Side-chain swaps in a minibinder against FliS

The target was the flagellar secretion chaperone FliS from Gammaproteobacteria: MYSTNSAAAQYKRINTESALEQANPHQLIQMLMNGAIERLIQAKAAMQNGDIPLKGLLLGKATMIIAGLQSSLDPKHSRDLVDNLDALYDYMQRRLLEANIKNDPVMIDEVSNLMRTVKSAWDAIAPAA

The starting design was a 79-residue minibinder: MSRRLSRRDRRRVRRHRREYERVIRFFRSFGVDLDDPDDPDTQLAREIFEAFVRQRGDLDPEEFFRQLLLYVLIYLFLI

Structure prediction before any mutation:
């Protein structure tokens, strides 16, 4: 009998439509930047605890968030800014792959600090409510 | 009850199919399969897309893709 996701899917759908009404694109990006930083912090802890599967999962999620931020860059604004952010997000993704392969927490810290810098600038230009 | 899309919405779905497929391809490149019919996350991604068609179908295609991608990321990874 297949019914494993019918109630759960319906519940997620209702919450999805509500959330679409609540957040603007600037806020969505802020949430994802925080989400990436949180996953990186947790990935470093997992690495230090020797939890290799959890480390891989959390680095993977952070990498996907960063790739998503890169894919969402709007080229209609400053071309130099967009090109620089594109390159920076690409570097972050390459660095996290290396961090995972080498099991190197310093590389995780490097990417986390870069994201905090980008987020600080993003937060500073938030429109007034 | 009618959960079916209107004729206008069906045209918008066809018009924005490329953007939805870009989102699917993004996740597939990371090993996340959002076209598996038994996966509840696949159903959620489709419902988000259909809501976007109804509410934001007038966005240009690149902005539609950008915002859709962000919403799907949030619901899969942060919620």
């Amino acid at each position: 009998m297949y019914s494993t996701n019918s109630a759960a899917a319906q519940y997620k759908r209702i919450n999805t439509e509500s959330a679409l009404e609540q957040a603007n694109p600037h806020q969505l990006i802020q949430m994802l930047m925080n989400g990436a930083i949180e996953r990186l912090i947790q990935a470093k802890a997992a690495m230090q605890n020797g939890d290799i599967p959890l480390k891989g999962l959390l680095l993977g999620k952070a990498t996907m968030i960063i790739a998503g931020l890169q894919s969402s860059l709007d080229p209609k604004h400053s071309r130099d800014l967009v090109d620089n952010l594109d390159a920076l997000y690409d570097y972050m993704q390459r660095r996290l792959l290396e961090a995972n392969i080498k099991n190197d927490p310093v590389m995780i810290d490097e990417v986390s600090n870069l994201m905090r810098t980008v987020k600080s600038a993003w937060d500073a230009i938030a429109p007034a409510a | 009850m009618s959960r079916r899309l209107s004729r206008r919405d069906r045209r918008r779905v066809r018009r924005h199919r490329r953007e939805y497929e870009r989102v699917i391809r993004f996740f597939r490149s990371f090993g996340v399969d959002l076209d598996d019919p038994d996966d509840p996350d696949t159903q959620l991604a489709r419902e988000i897309f259909e809501a976007f068609v109804r509410q934001r179908g007038d966005l240009d295609p690149e902005e539609f893709f950008r915002q859709l991608l962000l919403y799907v990321l949030i619901y899969l990874f942060l919620i």

The site on FliS was mostly helical. L20, L28, I29, M31, L32, M64 and I65 formed a nonpolar surface, bordered by the charged R13, E17, R39, K61 and D74. The binder laid its third helix across this surface, with its first helix near target M64 and its second near target E17. All structures and changes in binding were computed, and none was confirmed by measurement. Each round was compared with the best design so far, called the reference.

As a result of P40V+E63V in round 1, predicted affinity decreased, and the start remained the reference. Binder position 40, in the second helix, had no lasting target contact either way. Valine at 63 removed a negative charge near target D74, but binder Y71 lost its hydrogen bond to the backbone of target L20. Valine's poor fit to helices may also have outweighed any electrostatic relief.

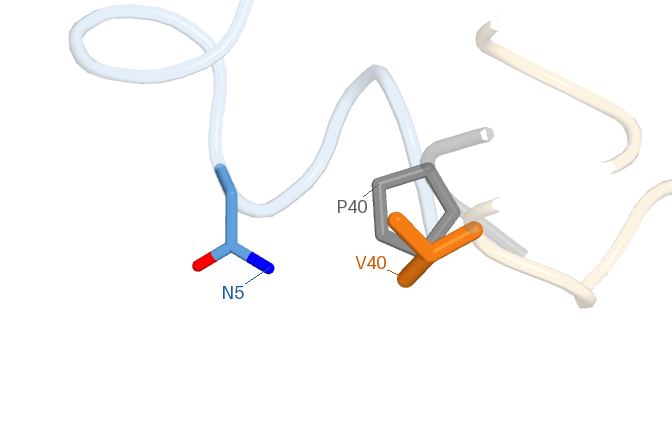
Binder P40V with target N5, showing the old side chain in gray, the new one in orange and the target in blue. Only one of the repeated predictions is pictured each time, with dashes for its possible hydrogen bonds; the description keeps to bonds found in a majority of the models.

Round 2 tried E47R+F77L: predicted binding improved, and the pair entered the reference. Binder position 47 lost its contact with target R13. In the third helix, L77 kept the backbone hydrogen bond to target R39 and the contacts with K61 and M64, and also reached I65. Leucine may have fitted this surface better than a rigid ring, although the round did not separate the swaps.

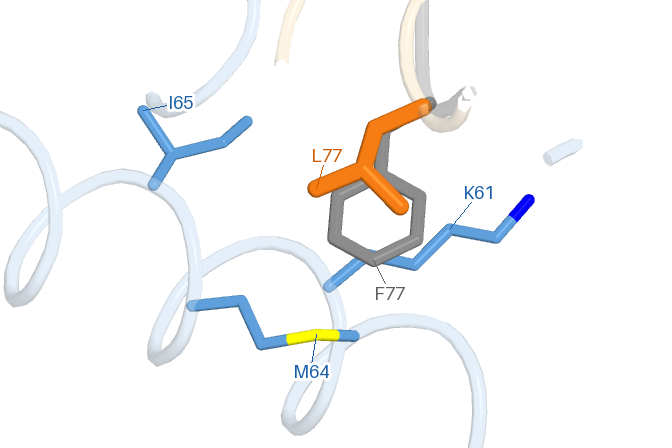
Binder F77L beside target K61, M64 and I65, with the old binder laid onto the new pose.

In round 3, L69A+L70F yielded a binder expected to grip far less firmly than the reference. In the third helix, A69 no longer reached target G68, while F70 met the same target residues as leucine had: L28, I29, L32 and S72. Binder L73 also lost G68. A gap left by alanine, crowding by the ring, or both could have unseated the helix.

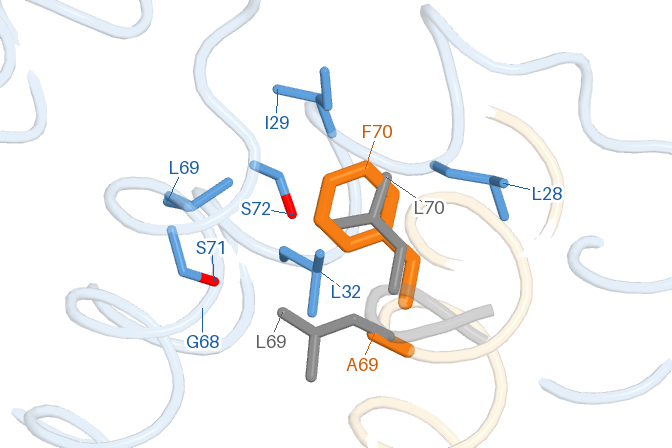
Binder L69A+L70F among target L28, I29, L32, G68 and S72.

The modelled grip of the L78Y variant loosened greatly in round 4. Binder L78, just past the third helix, had rested against target L32, G35 and R39. Tyrosine instead touched target T16 and hydrogen-bonded to the backbone of M31. The ring may have been too bulky for the place leucine had occupied.

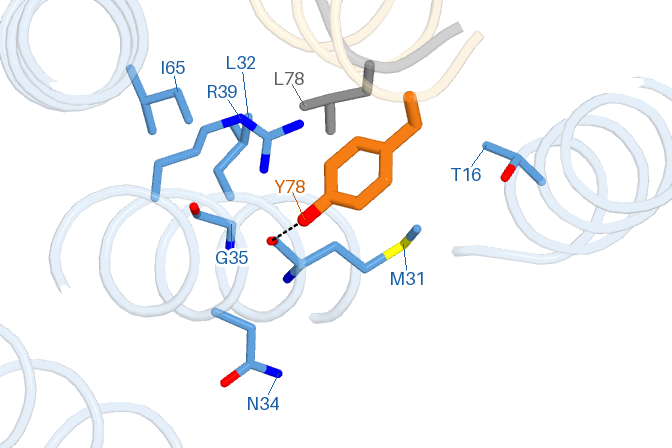
Binder L78Y with target T16, M31, L32, G35 and R39.

In round 5, variant F30Y+Y71F behaved as a weaker binder in the prediction. In the first helix, Y30 kept target M64 and A67 but lost T63, while binder F71 still lay against target L20 and L28. One swap added a hydroxyl beside nonpolar residues and the other removed one near the target backbone, and either could have been costly.

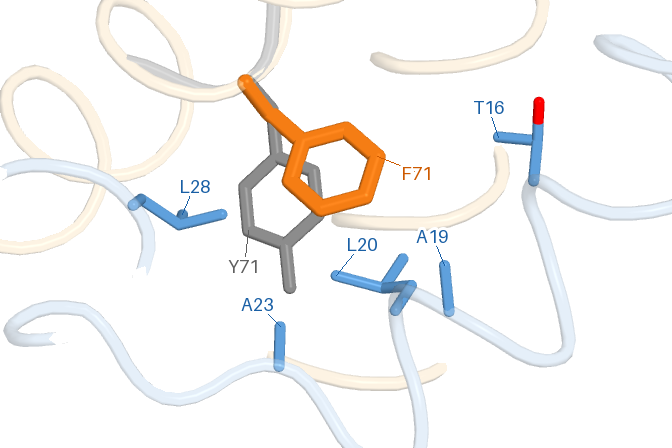
Binder Y71F near target L20, A23 and L28, with the old binder laid onto the new pose.

With Y75M in round 6, computed binding came out about equal to the reference, which stayed as it was. In the third helix, methionine preserved the contact with target L20 and added E17, suggesting that a ring was not essential here.

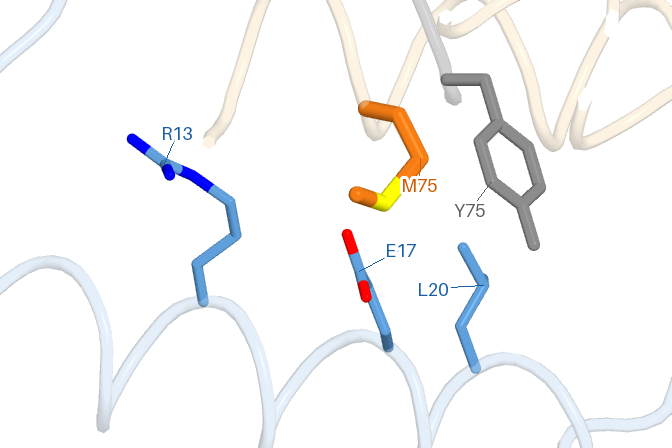
Binder Y75M with target R13, E17 and L20.

As a result of F30M+L78F in round 7, predicted affinity fell steeply. Binder M30 retained target T63, M64 and A67, and binder F78 added target I65 to L32, G35 and R39. The contacts did not explain the loss. A ring at 78 was again a suspect, but F30M could have contributed.

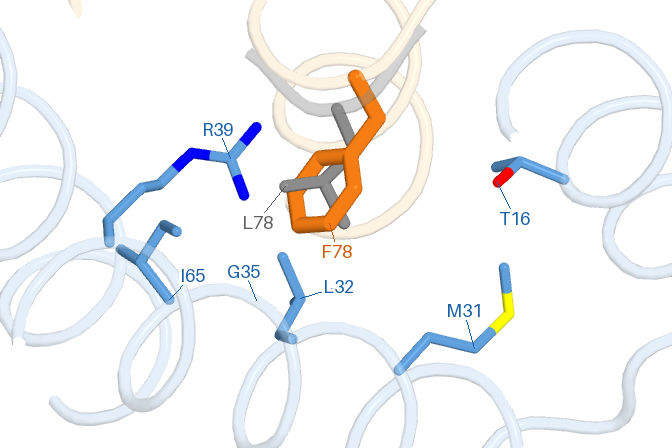
Binder L78F among target L32, G35, R39 and I65.

Round 8 tried I79Q: modelled binding held steady, and the swap was not kept. The binder's terminal residue lost its contact with target T16. Binder Y75 picked that contact up and binder R56 gained a hydrogen bond to the backbone of target L20, perhaps balancing the loss.

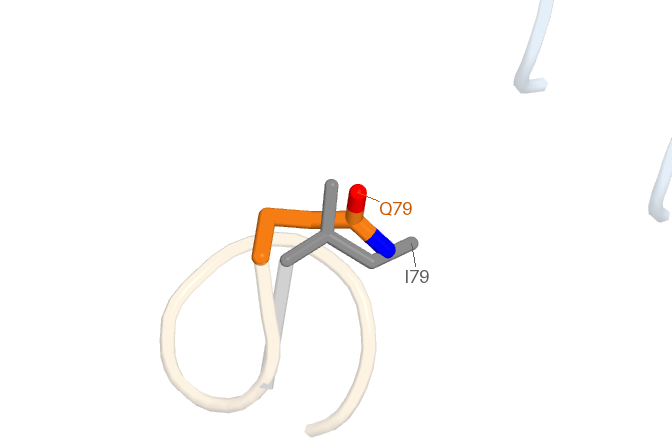
Binder I79Q, with the old binder laid onto the new pose and no target residue near enough to draw.

In round 9, Q67H+L77F yielded a binder predicted to hold FliS much less firmly. In the third helix, H67 touched target P25 as glutamine had. Restoring F77 gave up target I65, and binder L78 lost target R39, reversing the contact gains of round 2. This supported leucine at 77, without excluding a cost from histidine.

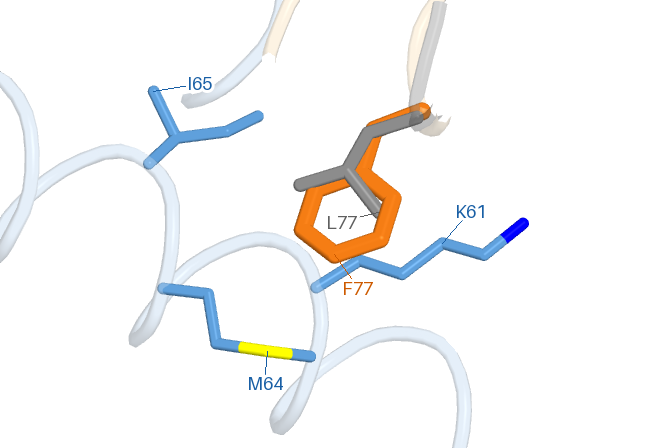
Binder L77F beside target K61, M64 and I65.

The computed grip of the F27L variant loosened in round 10. Both side chains at this first-helix position only grazed target M64, but binder L73 exchanged its contact with target L32 for one with M64. The ring may therefore have helped to position the binder's own helices.

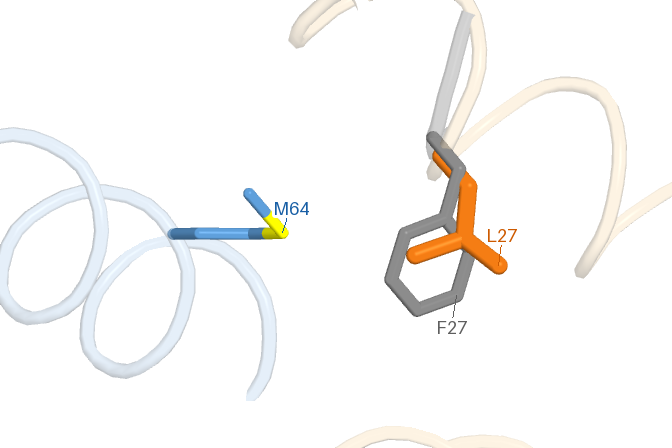
Binder F27L next to target M64.

In round 11, variant L78R was predicted to be an improved binder and became the reference. Arginine gave up leucine's contacts with target L32 and G35 and merely brushed R39. Elsewhere, binder Q55 and R56 gained hydrogen bonds to the backbone of target E17 and L20, respectively, and binder L73 reached target M64. The benefit seemed indirect: a flexible, water-tolerant side chain may have moved aside more easily than a ring and let the binder settle.

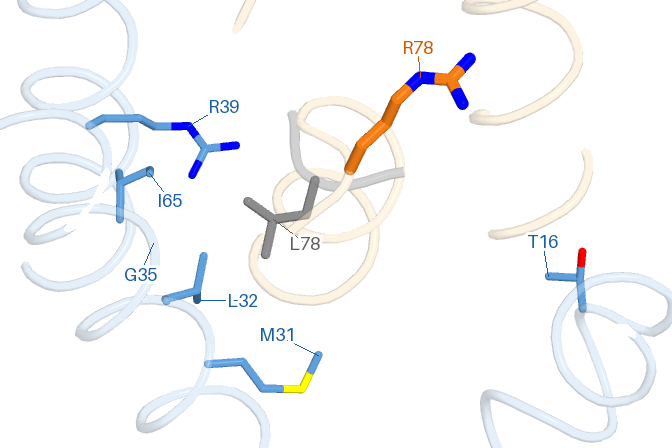
Binder L78R with target L32, G35 and R39.

With I79K in round 12, predicted binding came out weaker. In the new reference, binder I79 lay against target M31 and I65. Lysine found no stable partner, and binder I74 and L77 lost target L28 and K61, respectively. Glutamine had been tolerated earlier, so isoleucine probably mattered more once it occupied this nonpolar patch.

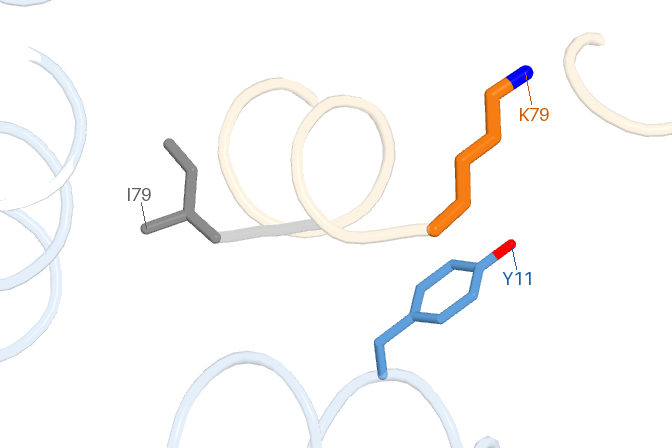
Binder I79K with target Y11, the old binder laid onto the new pose.

After F30H in round 13, predicted affinity held, and the reference was unchanged. Histidine kept target M64 and A67 but lost T63, while binder V32 regained M64. A smaller, more polar ring apparently sufficed here.

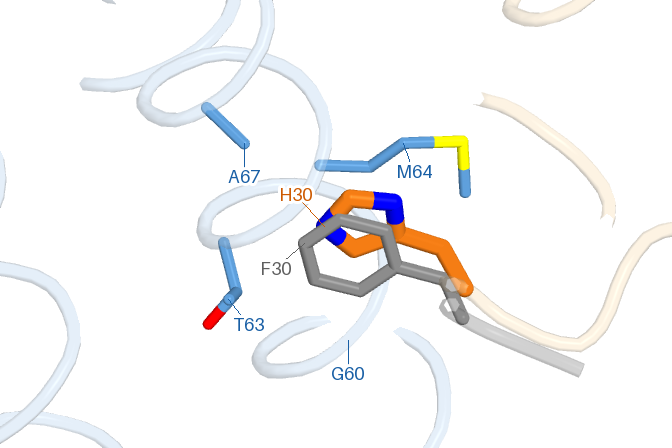
Binder F30H near target T63, M64 and A67.

Round 14 tried F52N+R78L: computed binding stayed about level, and neither swap was kept. In the second helix, N52 lost a faint contact with target L20. Binder L78 recovered target L32, G35 and R39, and the pose shifted. Undoing L78R might have been expected to hurt, so the asparagine or the new pose may have compensated.

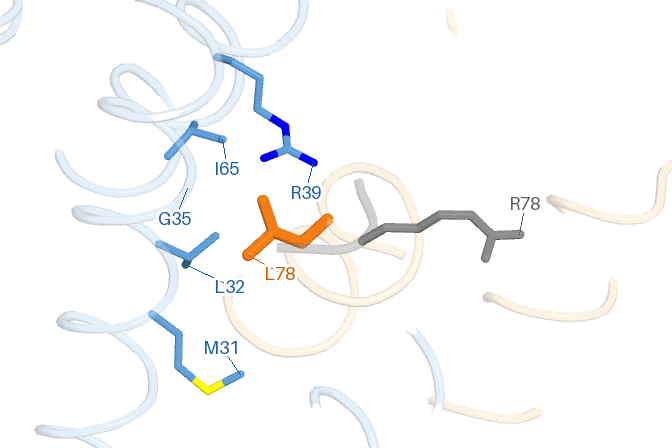
Binder R78L among target L32, G35 and R39.

In round 15, F30H+Y71R yielded a binder expected to grip more firmly, and both swaps were carried forward. Binder H30 touched only target M64. Binder R71 kept the hydrogen bond to the backbone of target A23 and the contact with L28, but released L20, which binder I74 and Y75 now covered. Arginine's long stem and hydrogen-bonding tip plausibly suited this meeting of nonpolar side chain and exposed backbone. Since F30H alone had been neutral, the gain pointed to Y71R, by itself or in cooperation with histidine.

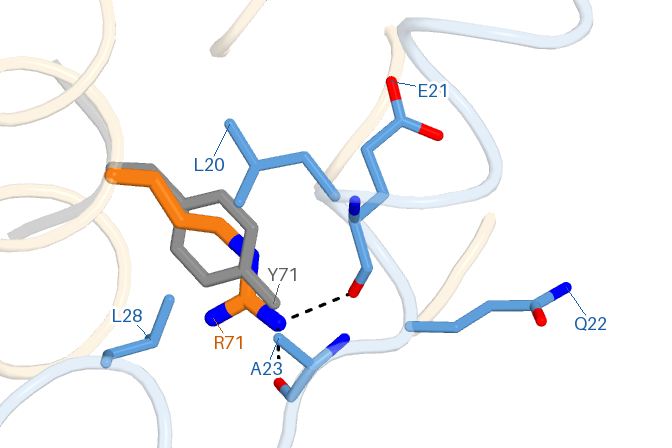
Binder Y71R beside target L20, A23 and L28.

The modelled grip of the F65I+L69R variant loosened in round 16. In the third helix, binder position 65 lost its light touch on target S71. Binder R69 hydrogen-bonded to target S72 and the backbone of S71, but binder L73 lost target G68. The new bonds may not have repaid the lost packing and the cost of drawing a charge out of water.

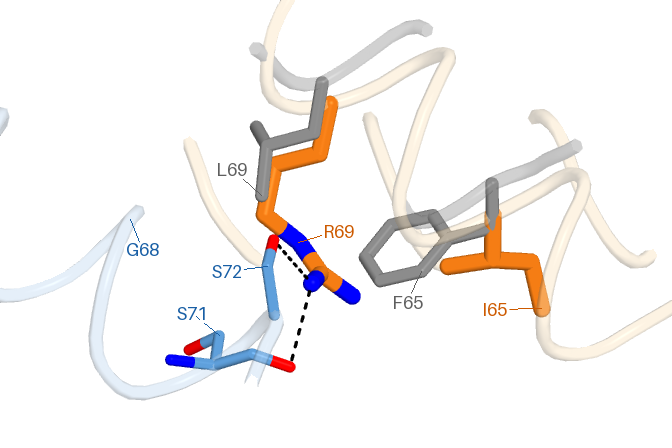
Binder F65I+L69R with target G68, S71 and S72.

In round 17, variant R47E was computed to be roughly equivalent to the reference, so arginine stayed. Binder R47 had formed a salt bridge with target E17 while sitting near the positive R13, and glutamate engaged neither. Attraction and repulsion may have cancelled, which also favored F77L as the source of the gain in round 2.

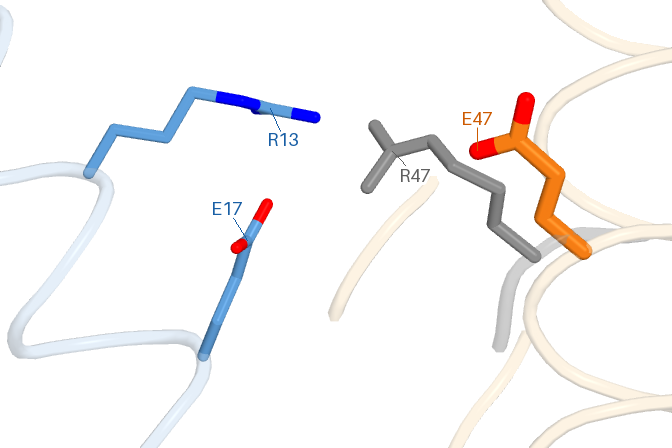
Binder R47E near target R13 and E17.

With R3Y+F27Y in round 18, predicted binding came out far weaker. Binder position 3, in a loop, made no lasting target contact before or after. Y27 still touched target M64, but the pose moved, and binder V32, L73 and Y75 lost target M64, G68 and L20, respectively. A poorly accommodated hydroxyl at 27 was a plausible cause, though it was not tested alone.

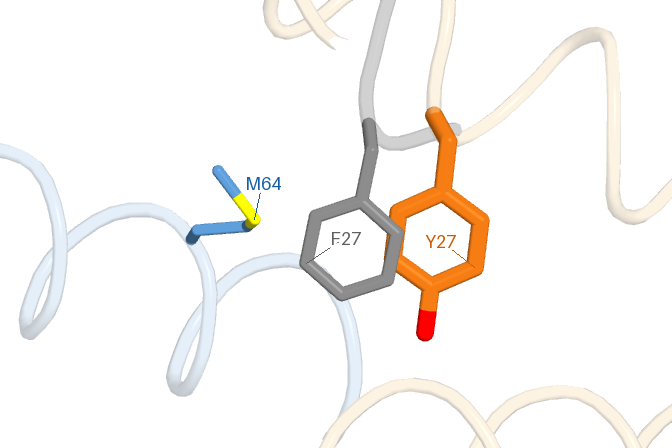
Binder F27Y next to target M64.

As a result of L69Y+L73E in round 19, expected affinity dropped sharply. Binder Y69 lay against target G68 and S72 and hydrogen-bonded to the G68 backbone. One helical turn along, E73 kept target L32 but lost M64 and G68. Placing a carboxylate on this nonpolar surface was probably costly, and the larger residue at 69 may have added strain.

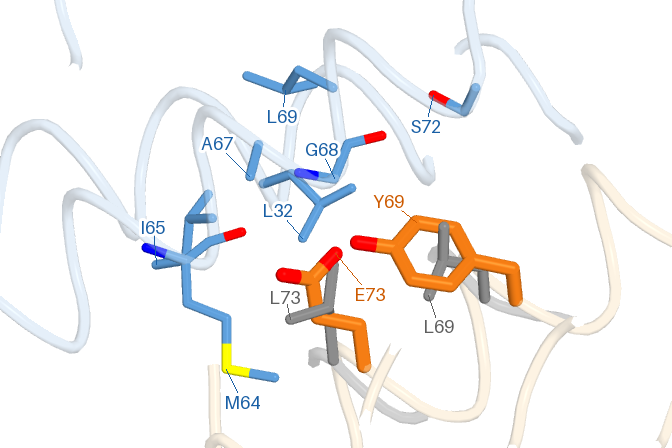
Binder L69Y+L73E among target L32, M64, G68 and S72.

The best design overall came from round 15 and carried F30H+E47R+Y71R+F77L+L78R. It was predicted to bind far better than the start, with a confidently modelled interface. Its sequence was: MSRRLSRRDRRRVRRHRREYERVIRFFRSHGVDLDDPDDPDTQLARRIFEAFVRQRGDLDPEEFFRQLLLRVLIYLLRI

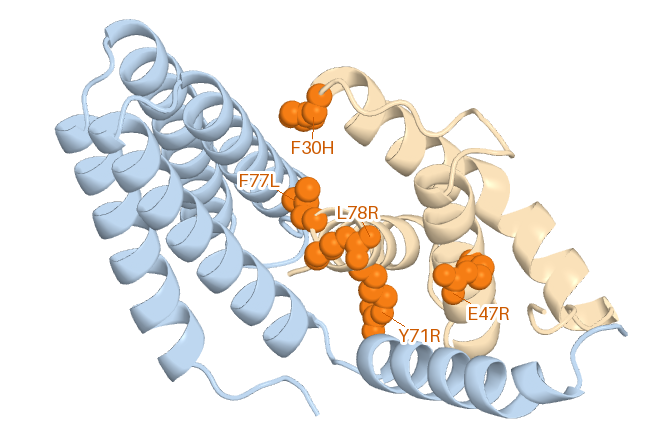
The whole final complex, with the target pale blue, the binder pale orange and the side chains that differ from the start as orange spheres.

The predictions favored a binder whose third helix presented aliphatic side chains to FliS: L70 and I74 against target L28 and L32, L73 across target L32, M64 and G68, and L77 against target K61 and I65. Binder I79 extended this face to target M31, and binder F26 and F27 supplied nonpolar rings beside target M64. Arginine was favored at binder position 71, where it reached the backbone of target A23, and at 78, where it made little direct contact. Binder positions 30, 47 and 75 tolerated some variation.

The predictions disfavored aromatic rings at binder position 78, lysine at 79 and replacement of F27. On the less certain evidence of paired swaps, they also argued against replacing L69, enlarging L70 or charging position 73. Added contacts did not reliably help, and the favored designs kept the central nonpolar face intact, with charged groups at its rim.